# Substitutions in a minibinder against transcription factor E

The target is the HTH TFE/IIEalpha-type domain of transcription factor E from *Methanococcus maripaludis*.

Target sequence: ENPLIQQVLFEIMDEDVVGFDVLSVLINTNEVTDDEISRQLDVKLNNIRRILYKLYEARLVDYNREKDEETNWYTYTWKPSLEKVP

Starting binder sequence: PLSQKTQMQAILALLLVVKAARERGDPAARGITPEDLYNIRMAVRRELEAGSTESIEAITRRVLRRRQ

A model of the two together, with the target as the first chain:
């Protein structure tokens, strides 16, 4: 069991209300970039990334990384994940 | 066993139900700790796994009230 899940849910409830919105977008779209979440919620990208990494540490989300071969630029696509829920 | 989608929906329902209860001043939502969230989550999951026909939100509200 991942003990961080409950702590992250507590933080979302109490101080990171945007995290609720981030999870909602992920569940409704199943796969979305951090940039798109930032646009949908009108929240600065760095704040979206901070929340996504908290959710990632809690095993609530996962990401896939794609490289654009022309630019060498990486795109991070996020999706919900509960692989460790007993 | 519950699908990943259902488990995520239960997490969202938990957050919504507790947020609404706090907004209306419900004592059941007072002083919730991470351990309380775990226990509520597990109680809701057990009912869903047992085949409850109640909505996830309804189950969650009932479990939250029981903690008082």
């Amino acid at each position: 069991e991942n003990p961080l899940i409950q702590q992250v849910l507590f933080e979302i409830m109490d101080e990171d209300v945007v995290g609720f919105d981030v999870l909602s977008v992920l569940i409704n779209t199943n796969e979305v970039t951090d940039d798109e979440i930032s646009r949908q919620l009108d929240v600065k990208l760095n704040n979206i990334r901070r929340i996504l990494y908290k959710l990632y540490e809690a095993r609530l989300v996962d990401y896939n990384r794609e490289k654009d071969e022309e630019t060498n630029w990486y795109t991070y696509t996020w999706k919900p994940s509960l692989e460790k829920v007993p | 066993p519950l699908s990943q989608k259902t488990q995520m929906q239960a997490i969202l329902a938990l957050l919504l139900v507790v947020k609404a209860a706090r907004e209306r001043g419900d004592p059941a939502a007072r002083g919730i700790t991470p351990e309380d969230l775990y226990n509520i989550r597990m109680a809701v999951r057990r009912e869903l796994e047992a085949g409850s026909t109640e909505s996830i939100e309804a189950i969650t509200r009932r479990v939250l009230r029981r903690r008082q």

All structures and binding outcomes described here are computed predictions, and none was measured in an experiment.

## Trial 1: Ile11Ala

Ile11Ala, in the binder's first helix, leaves predicted binding about the same. Isoleucine lies against target Leu9 and Leu82, whereas alanine reaches only Leu9. Elsewhere, binder Gln4 gains hydrogen bonds to the target backbone at Arg59 and Ser81, while binder Arg22 loses its salt bridge to target Asp14. Gains and losses may offset each other, and the starting design remains the current lead.

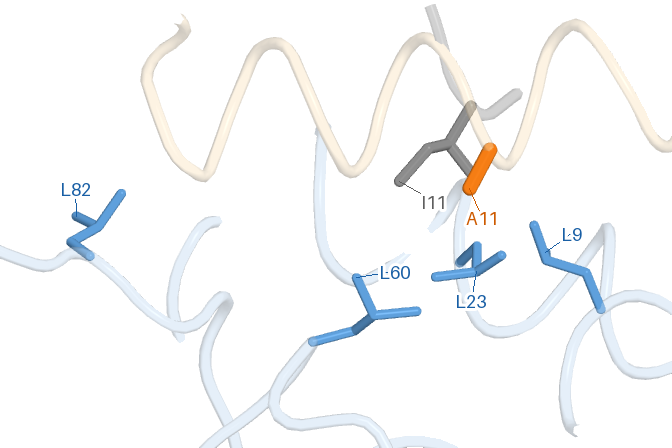
Ile11Ala, with the old side chain in gray, the new one in orange, and target Leu9, Leu23, Leu60 and Leu82 in blue. Each close-up shows one of several predicted models, with close polar atoms joined by dashes; only those that persist from model to model count as bonds in the text.

## Trial 2: Leu16Tyr

Leu16Tyr, further along the first helix, is predicted to strengthen binding. Both the leucine and the larger, aromatic tyrosine only graze target Phe20, so the contacts do not explain the gain. Tyr16 is carried forward in the current lead.

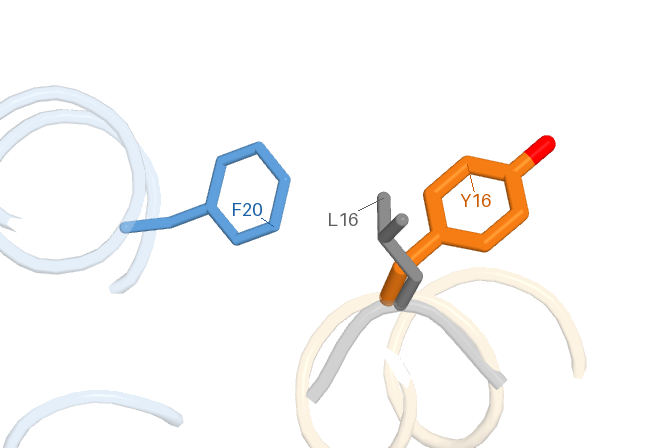
Leu16Tyr beside target Phe20.

## Trial 3: Lys19Ala

With Lys19Ala in the first helix, the design comes out far behind in the prediction. Lysine makes only glancing contact with target Val17, yet the alanine variant cannot be placed reliably on the target. The length or positive charge of the side chain may matter more than that contact suggests. Lys19 stays.

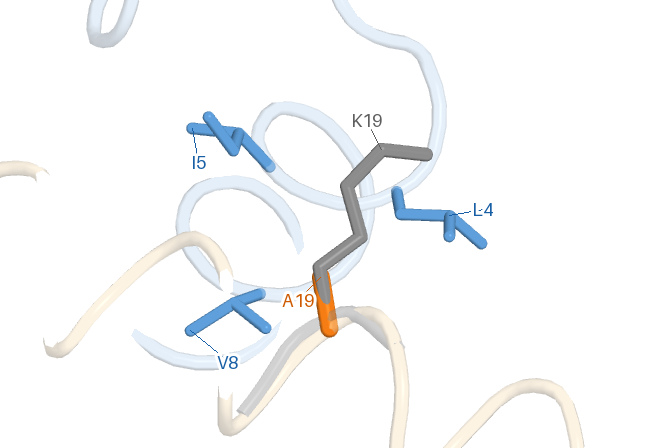
Lys19Ala near target Leu4, Ile5 and Val8, with the old binder laid onto the new pose.

## Trial 4: Tyr38Arg

The predicted effect of Tyr38Arg, in the second helix, is strongly negative. Tyrosine rests against target Gln6, and with arginine there is no dependable model of the complex. A flexible, charged chain may be a poor replacement for the flat surface of the ring. The current lead keeps Tyr38.

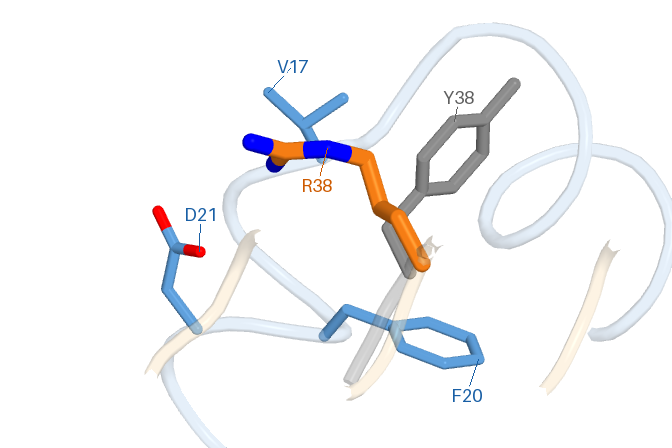
Tyr38Arg near target Val17, Phe20 and Asp21, with the old binder superposed on the new pose.

## Trial 5: Gln7Arg, Val18Trp and Lys19Arg

Combining Gln7Arg, Val18Trp and Lys19Arg in the first helix is expected to give a stronger binder. Position 7 trades target Leu82 for Lys84 and Val85, although this brings its positive charge near that of Lys84. Where Val18 meets only target Met13, the broad tryptophan ring also covers Phe10. Arg19 lies along target Met13, replacing the lysine's faint contact with Val17.

Nearby, binder Arg22 gains a hydrogen bond to the backbone of target Met13. Fuller burial of this hydrophobic patch is a plausible cause, but this trial alone cannot assign credit. All three substitutions enter the current lead.

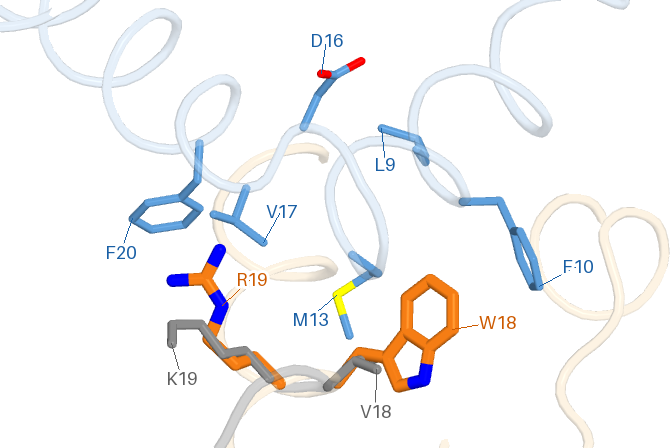
Val18Trp and Lys19Arg with target residues including Phe10, Met13, Val17 and Phe20.

## Trial 6: Arg41Ile

Arg41Ile, in the second helix, is predicted to weaken binding greatly. Arginine forms a salt bridge with target Glu1 and hydrogen bonds to target Gln6 and the backbone of Pro86. Isoleucine has neither the charge nor the side-chain donors for these interactions, which may be why no convincing bound arrangement emerges. Arg41 is retained.

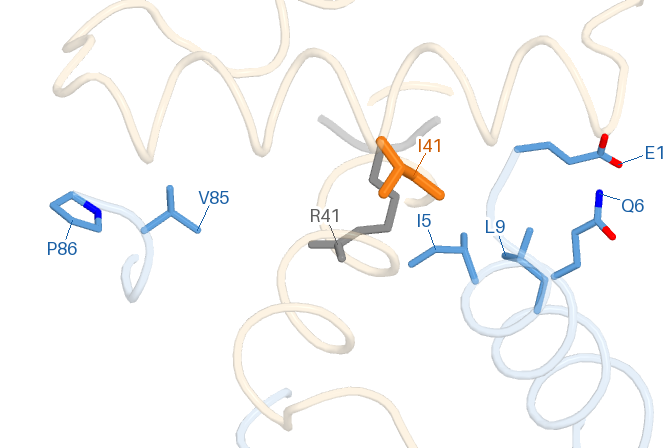
Arg41Ile with target residues including Glu1, Gln6 and Pro86.

## Trial 7: Ile11Leu

The first-helix substitution Ile11Leu falls far behind the current lead in the prediction. Ile11 now only brushes target Leu9, Leu23 and Leu60, but its isomer leaves the binder's placement uncertain. Since the smaller alanine is tolerated in the starting design, the difficulty may be shape: leucine branches further from the backbone and could crowd its neighbours. Ile11 stays.

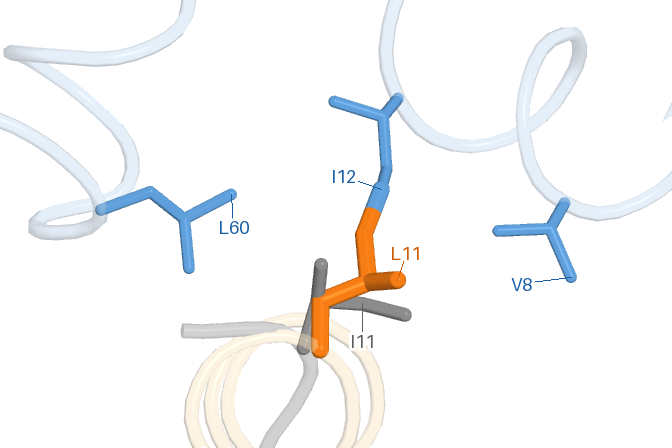
Ile11Leu near target Val8, Ile12 and Leu60, with the old binder overlaid on the new pose.

## Trial 8: Arg7Asn, Trp18Val and Asn39Asp

A design with Arg7Asn and Trp18Val in the first helix and Asn39Asp in the second is expected to be a much weaker binder. Asn7 removes the like-charge pairing with target Lys84 and hydrogen bonds to the backbone of Val85. However, Val18 gives up target Phe10, and binder Leu15 loses target Ile12 and Met13. Position 39 has no consistent target contact in either form. Lost hydrophobic contact may outweigh the new bond, though the effects cannot be separated here. None of the substitutions is kept.

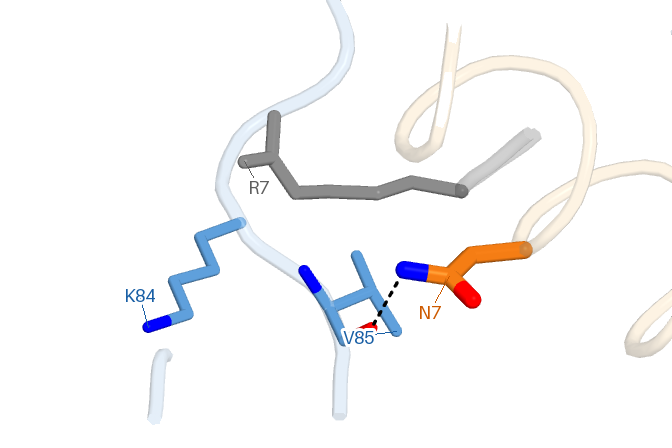
Arg7Asn beside target Lys84 and Val85.

## Trial 9: Arg7Glu

Reversing a first-helix charge with Arg7Glu makes little difference to predicted binding. Glutamate keeps the contact with target Val85 and removes the positive charge beside Lys84. Any benefit may be cancelled as binder Arg45 approaches that same lysine and binder Arg41 loses its salt bridge to target Glu1. Position 7 appears to accept either charge, and the current lead keeps arginine.

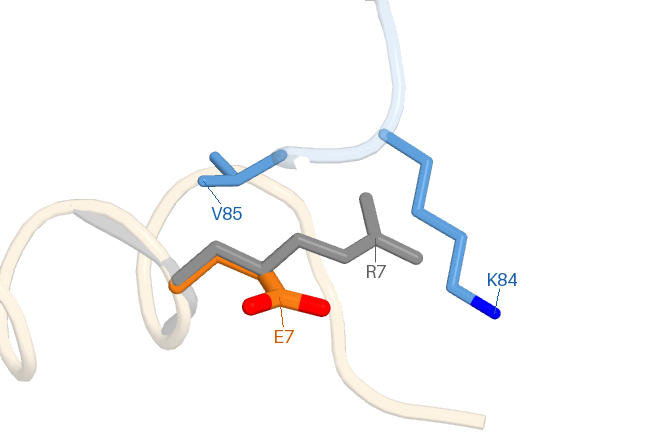
Arg7Glu next to target Lys84 and Val85.

## Trial 10: Arg41Phe

In the second helix, Arg41Phe has a large negative predicted effect. Phenylalanine offers bulk but cannot reproduce arginine's polar bonds to target Glu1, Gln6 and Pro86, and the complex is no longer modelled with confidence. Size alone therefore seems insufficient here, and the substitution is discarded.

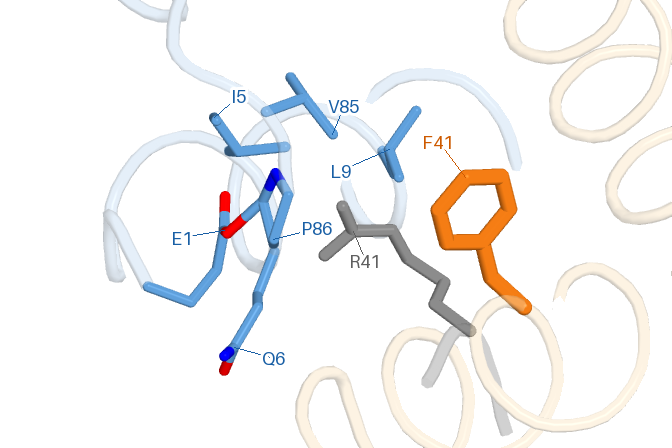
Arg41Phe among target Glu1, Ile5, Gln6, Leu9, Val85 and Pro86.

## Trial 11: Leu12Tyr

Leu12Tyr, midway along the first helix, is predicted to weaken binding sharply. Leucine nestles among target Phe20, Leu23, Ser24 and Ile27, of which tyrosine retains only Leu23 and Ile27. Binder Met8 also loses target Leu23 and Ile27, while binder Ile11 picks up Ile5 and Leu60. This suggests that the long, rigid ring fits poorly and shifts the helix on the target. Leu12 is retained.

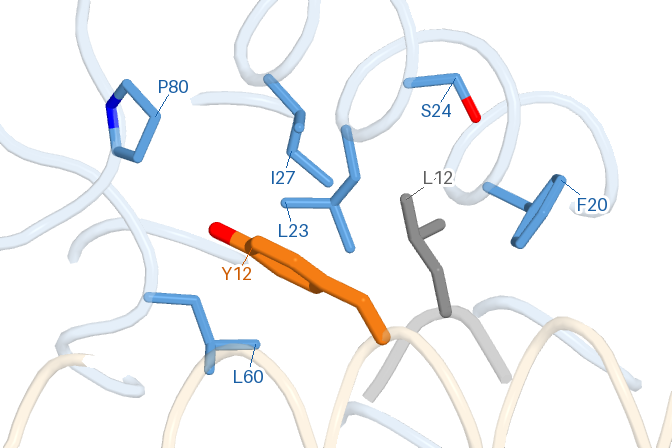
Leu12Tyr with target residues including Phe20, Leu23, Ser24 and Ile27.

## Trial 12: Arg7Ile, Leu15Ile and Arg45Leu

Arg7Ile and Leu15Ile in the first helix, together with Arg45Leu in the second, come out far behind in the prediction. In the current lead, Arg7 contacts target Lys84 and Val85, Arg45 meets target Pro86, and Leu15 sits among target Leu9, Ile12, Met13 and Phe20. The variant has no reliable binding mode. Branching close to the backbone at position 15 could disturb that hydrophobic cluster, but the loss of either arginine could also contribute. All three substitutions are dropped.

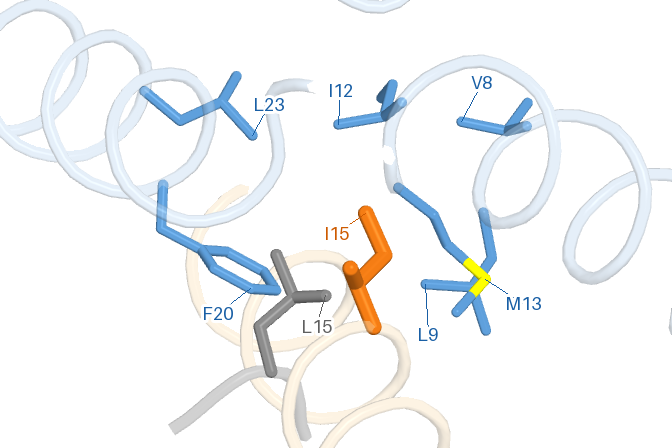
Leu15Ile with target residues including Leu9, Ile12, Met13 and Phe20.

## Trial 13: Arg41His

With Arg41His in the second helix, the design is expected to be a far weaker binder. Histidine can form hydrogen bonds, but it is shorter than arginine and mostly uncharged at neutral pH. As with isoleucine and phenylalanine, the bound position becomes uncertain. Engaging target Glu1 and Gln6 probably calls for arginine's combination of reach, charge and donors, and Arg41 remains.

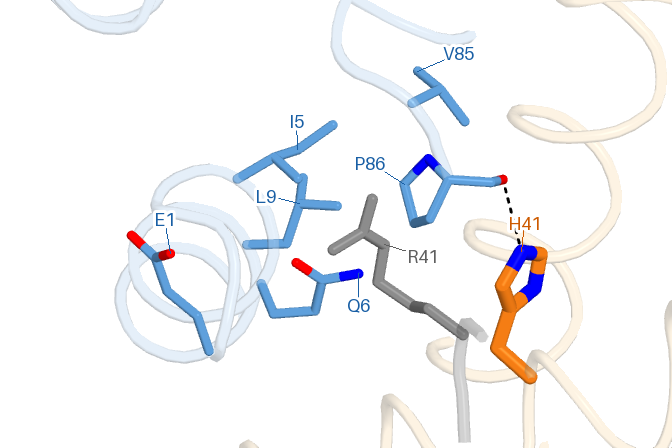
Arg41His with target residues including Glu1, Ile5, Gln6 and Pro86.

## Trial 14: Arg19Lys

Arg19Lys restores an original first-helix residue and comes out roughly level in the prediction. Lysine keeps the contact with target Met13 and adds Phe20. Elsewhere, binder Arg22 loses its hydrogen bond to the Met13 backbone, and binder Arg45 gains a salt bridge with target Glu1. Taken with the alanine result, this suggests that either long, basic side chain serves at position 19. The current lead keeps Arg19.

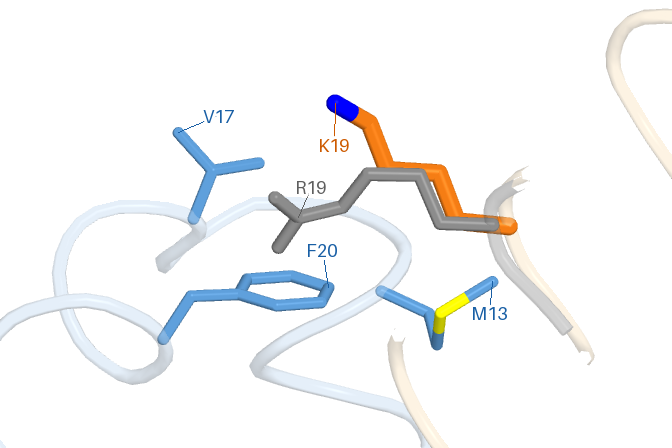
Arg19Lys beside target Met13, Val17 and Phe20.

## Trial 15: Tyr16Ile

The predicted effect of Tyr16Ile, in the first helix, is positive. By this stage tyrosine rests against target Phe20, and isoleucine does the same, while binder Gln4 gains contact with target Pro80. These small differences do not reveal why isoleucine is preferred, especially as tyrosine earlier outperforms the similar leucine. Ile16 joins the current lead.

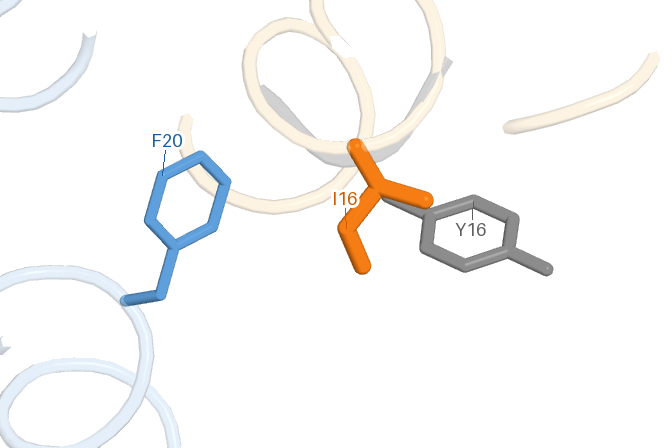
Tyr16Ile next to target Phe20.

## Trial 16: Trp18Val

On its own, the first-helix reversion Trp18Val is predicted to weaken binding greatly. Tryptophan spans target Leu9, Phe10 and Met13, whereas valine reaches only Met13. Contacts also rearrange further away, where binder Gln4 no longer lies against target Pro80, Ser81 and Leu82, although it gains a hydrogen bond to the Pro80 backbone. This trial isolates the value of Trp18, which probably comes from the nonpolar surface its ring buries. Tryptophan stays.

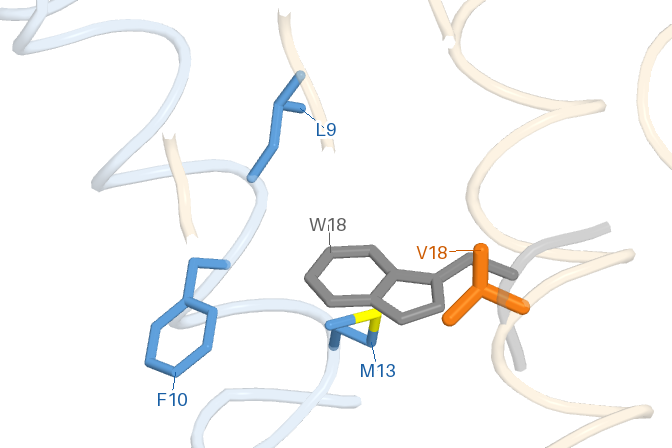
Trp18Val facing target Leu9, Phe10 and Met13.

## Trial 17: Arg7Gln, Trp18Val and Arg19Lys

Arg7Gln, Trp18Val and Arg19Lys undo the first-helix changes of trial 5, and the design comes out far behind in the prediction. Gln7 returns from target Val85 to Leu82, Val18 loses target Leu9 and Phe10, and Lys19 skims target Val17 instead of engaging Met13 and Phe20. Because Trp18Val alone is very costly and Arg19Lys alone is about neutral, losing tryptophan is the likeliest main cause. The current lead is unchanged.

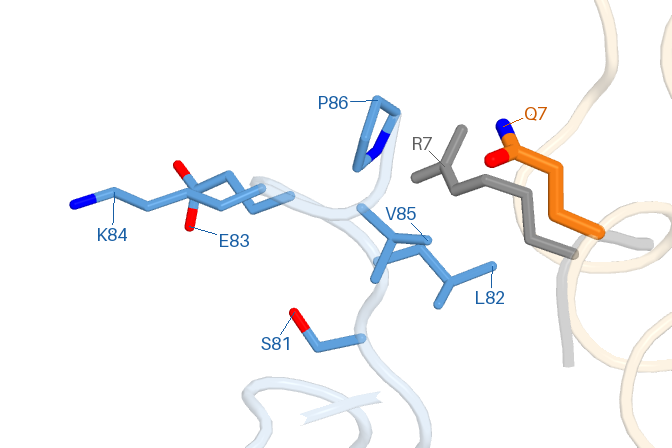
Arg7Gln beside the target segment from Ser81 to Pro86.

## Trial 18: Met8Trp, Gln9Leu and Tyr38His

Met8Trp and Gln9Leu in the first helix, with Tyr38His in the second, have a strongly negative predicted effect. In the current lead, the flexible Met8 fits among target Leu23, Ile27, Leu60 and Pro80, Gln9 touches target Ile27, and Tyr38 meets target Glu1. The variant yields no trustworthy complex. Tryptophan may be too bulky for the methionine's site, but none of these substitutions is tested alone. None is carried forward.

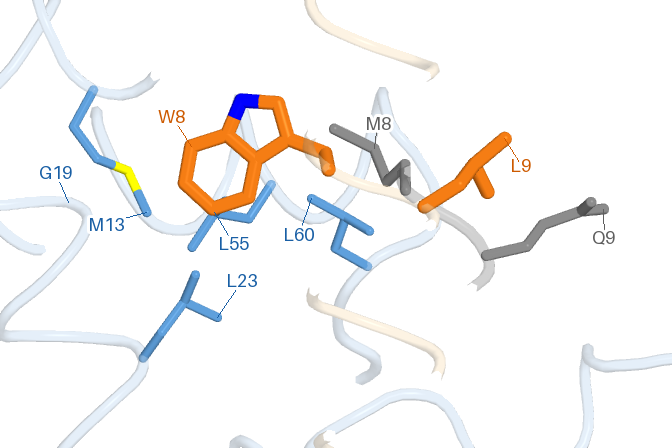
Met8Trp and Gln9Leu near target residues including Leu23, Leu55 and Leu60, with the old binder laid onto the new pose.

## The final design: Gln7Arg, Leu16Ile, Val18Trp and Lys19Arg

The best design overall comes from trial 15. It is expected to be a much stronger binder than the starting design, and its interface is modelled with confidence.

Final binder sequence: PLSQKTRMQAILALLIVWRAARERGDPAARGITPEDLYNIRMAVRRELEAGSTESIEAITRRVLRRRQ

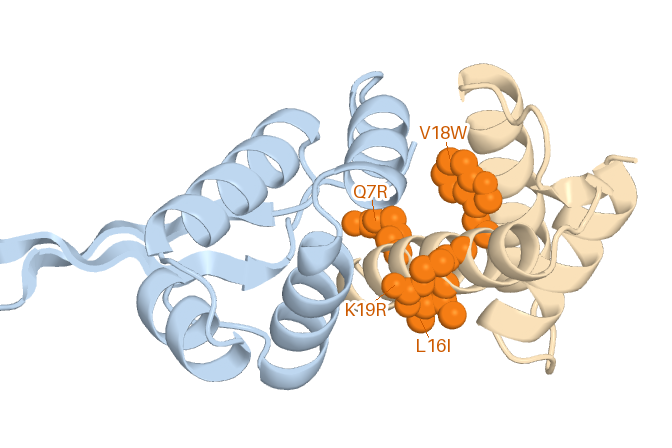
The whole final complex, with the target in pale blue, the binder in pale orange and the side chains that differ from the start as orange spheres.

## What the predictions favor

The predictions favor a first helix that lays well-fitted hydrophobic side chains across the target's nonpolar surface. Binder Leu12 and Leu15 flank target Phe20, and binder Met8 reaches target Leu23, Ile27, Leu60 and Pro80. A large aromatic ring is favored at position 18, over target Leu9, Phe10 and Met13, and isoleucine is the best residue tried at position 16. From the second helix, Pro34 and Leu37 also cover target Phe10, though neither is varied.

Basic residues complete the interface. Binder Arg41, which engages target Glu1 and Gln6, tolerates none of the replacements tried. Position 19 accepts arginine or lysine, and the untested Arg22 pairs with target Asp14. Position 7 is more permissive, accepting glutamate about as well as arginine.

The predictions argue against shrinking binder position 18 or 19, replacing Arg41 with a neutral residue, or introducing leucine at 11, tyrosine at 12 or arginine at 38. Keeping Met8 and Leu15 is also prudent, although the evidence for them rests on their contacts and on combined substitutions.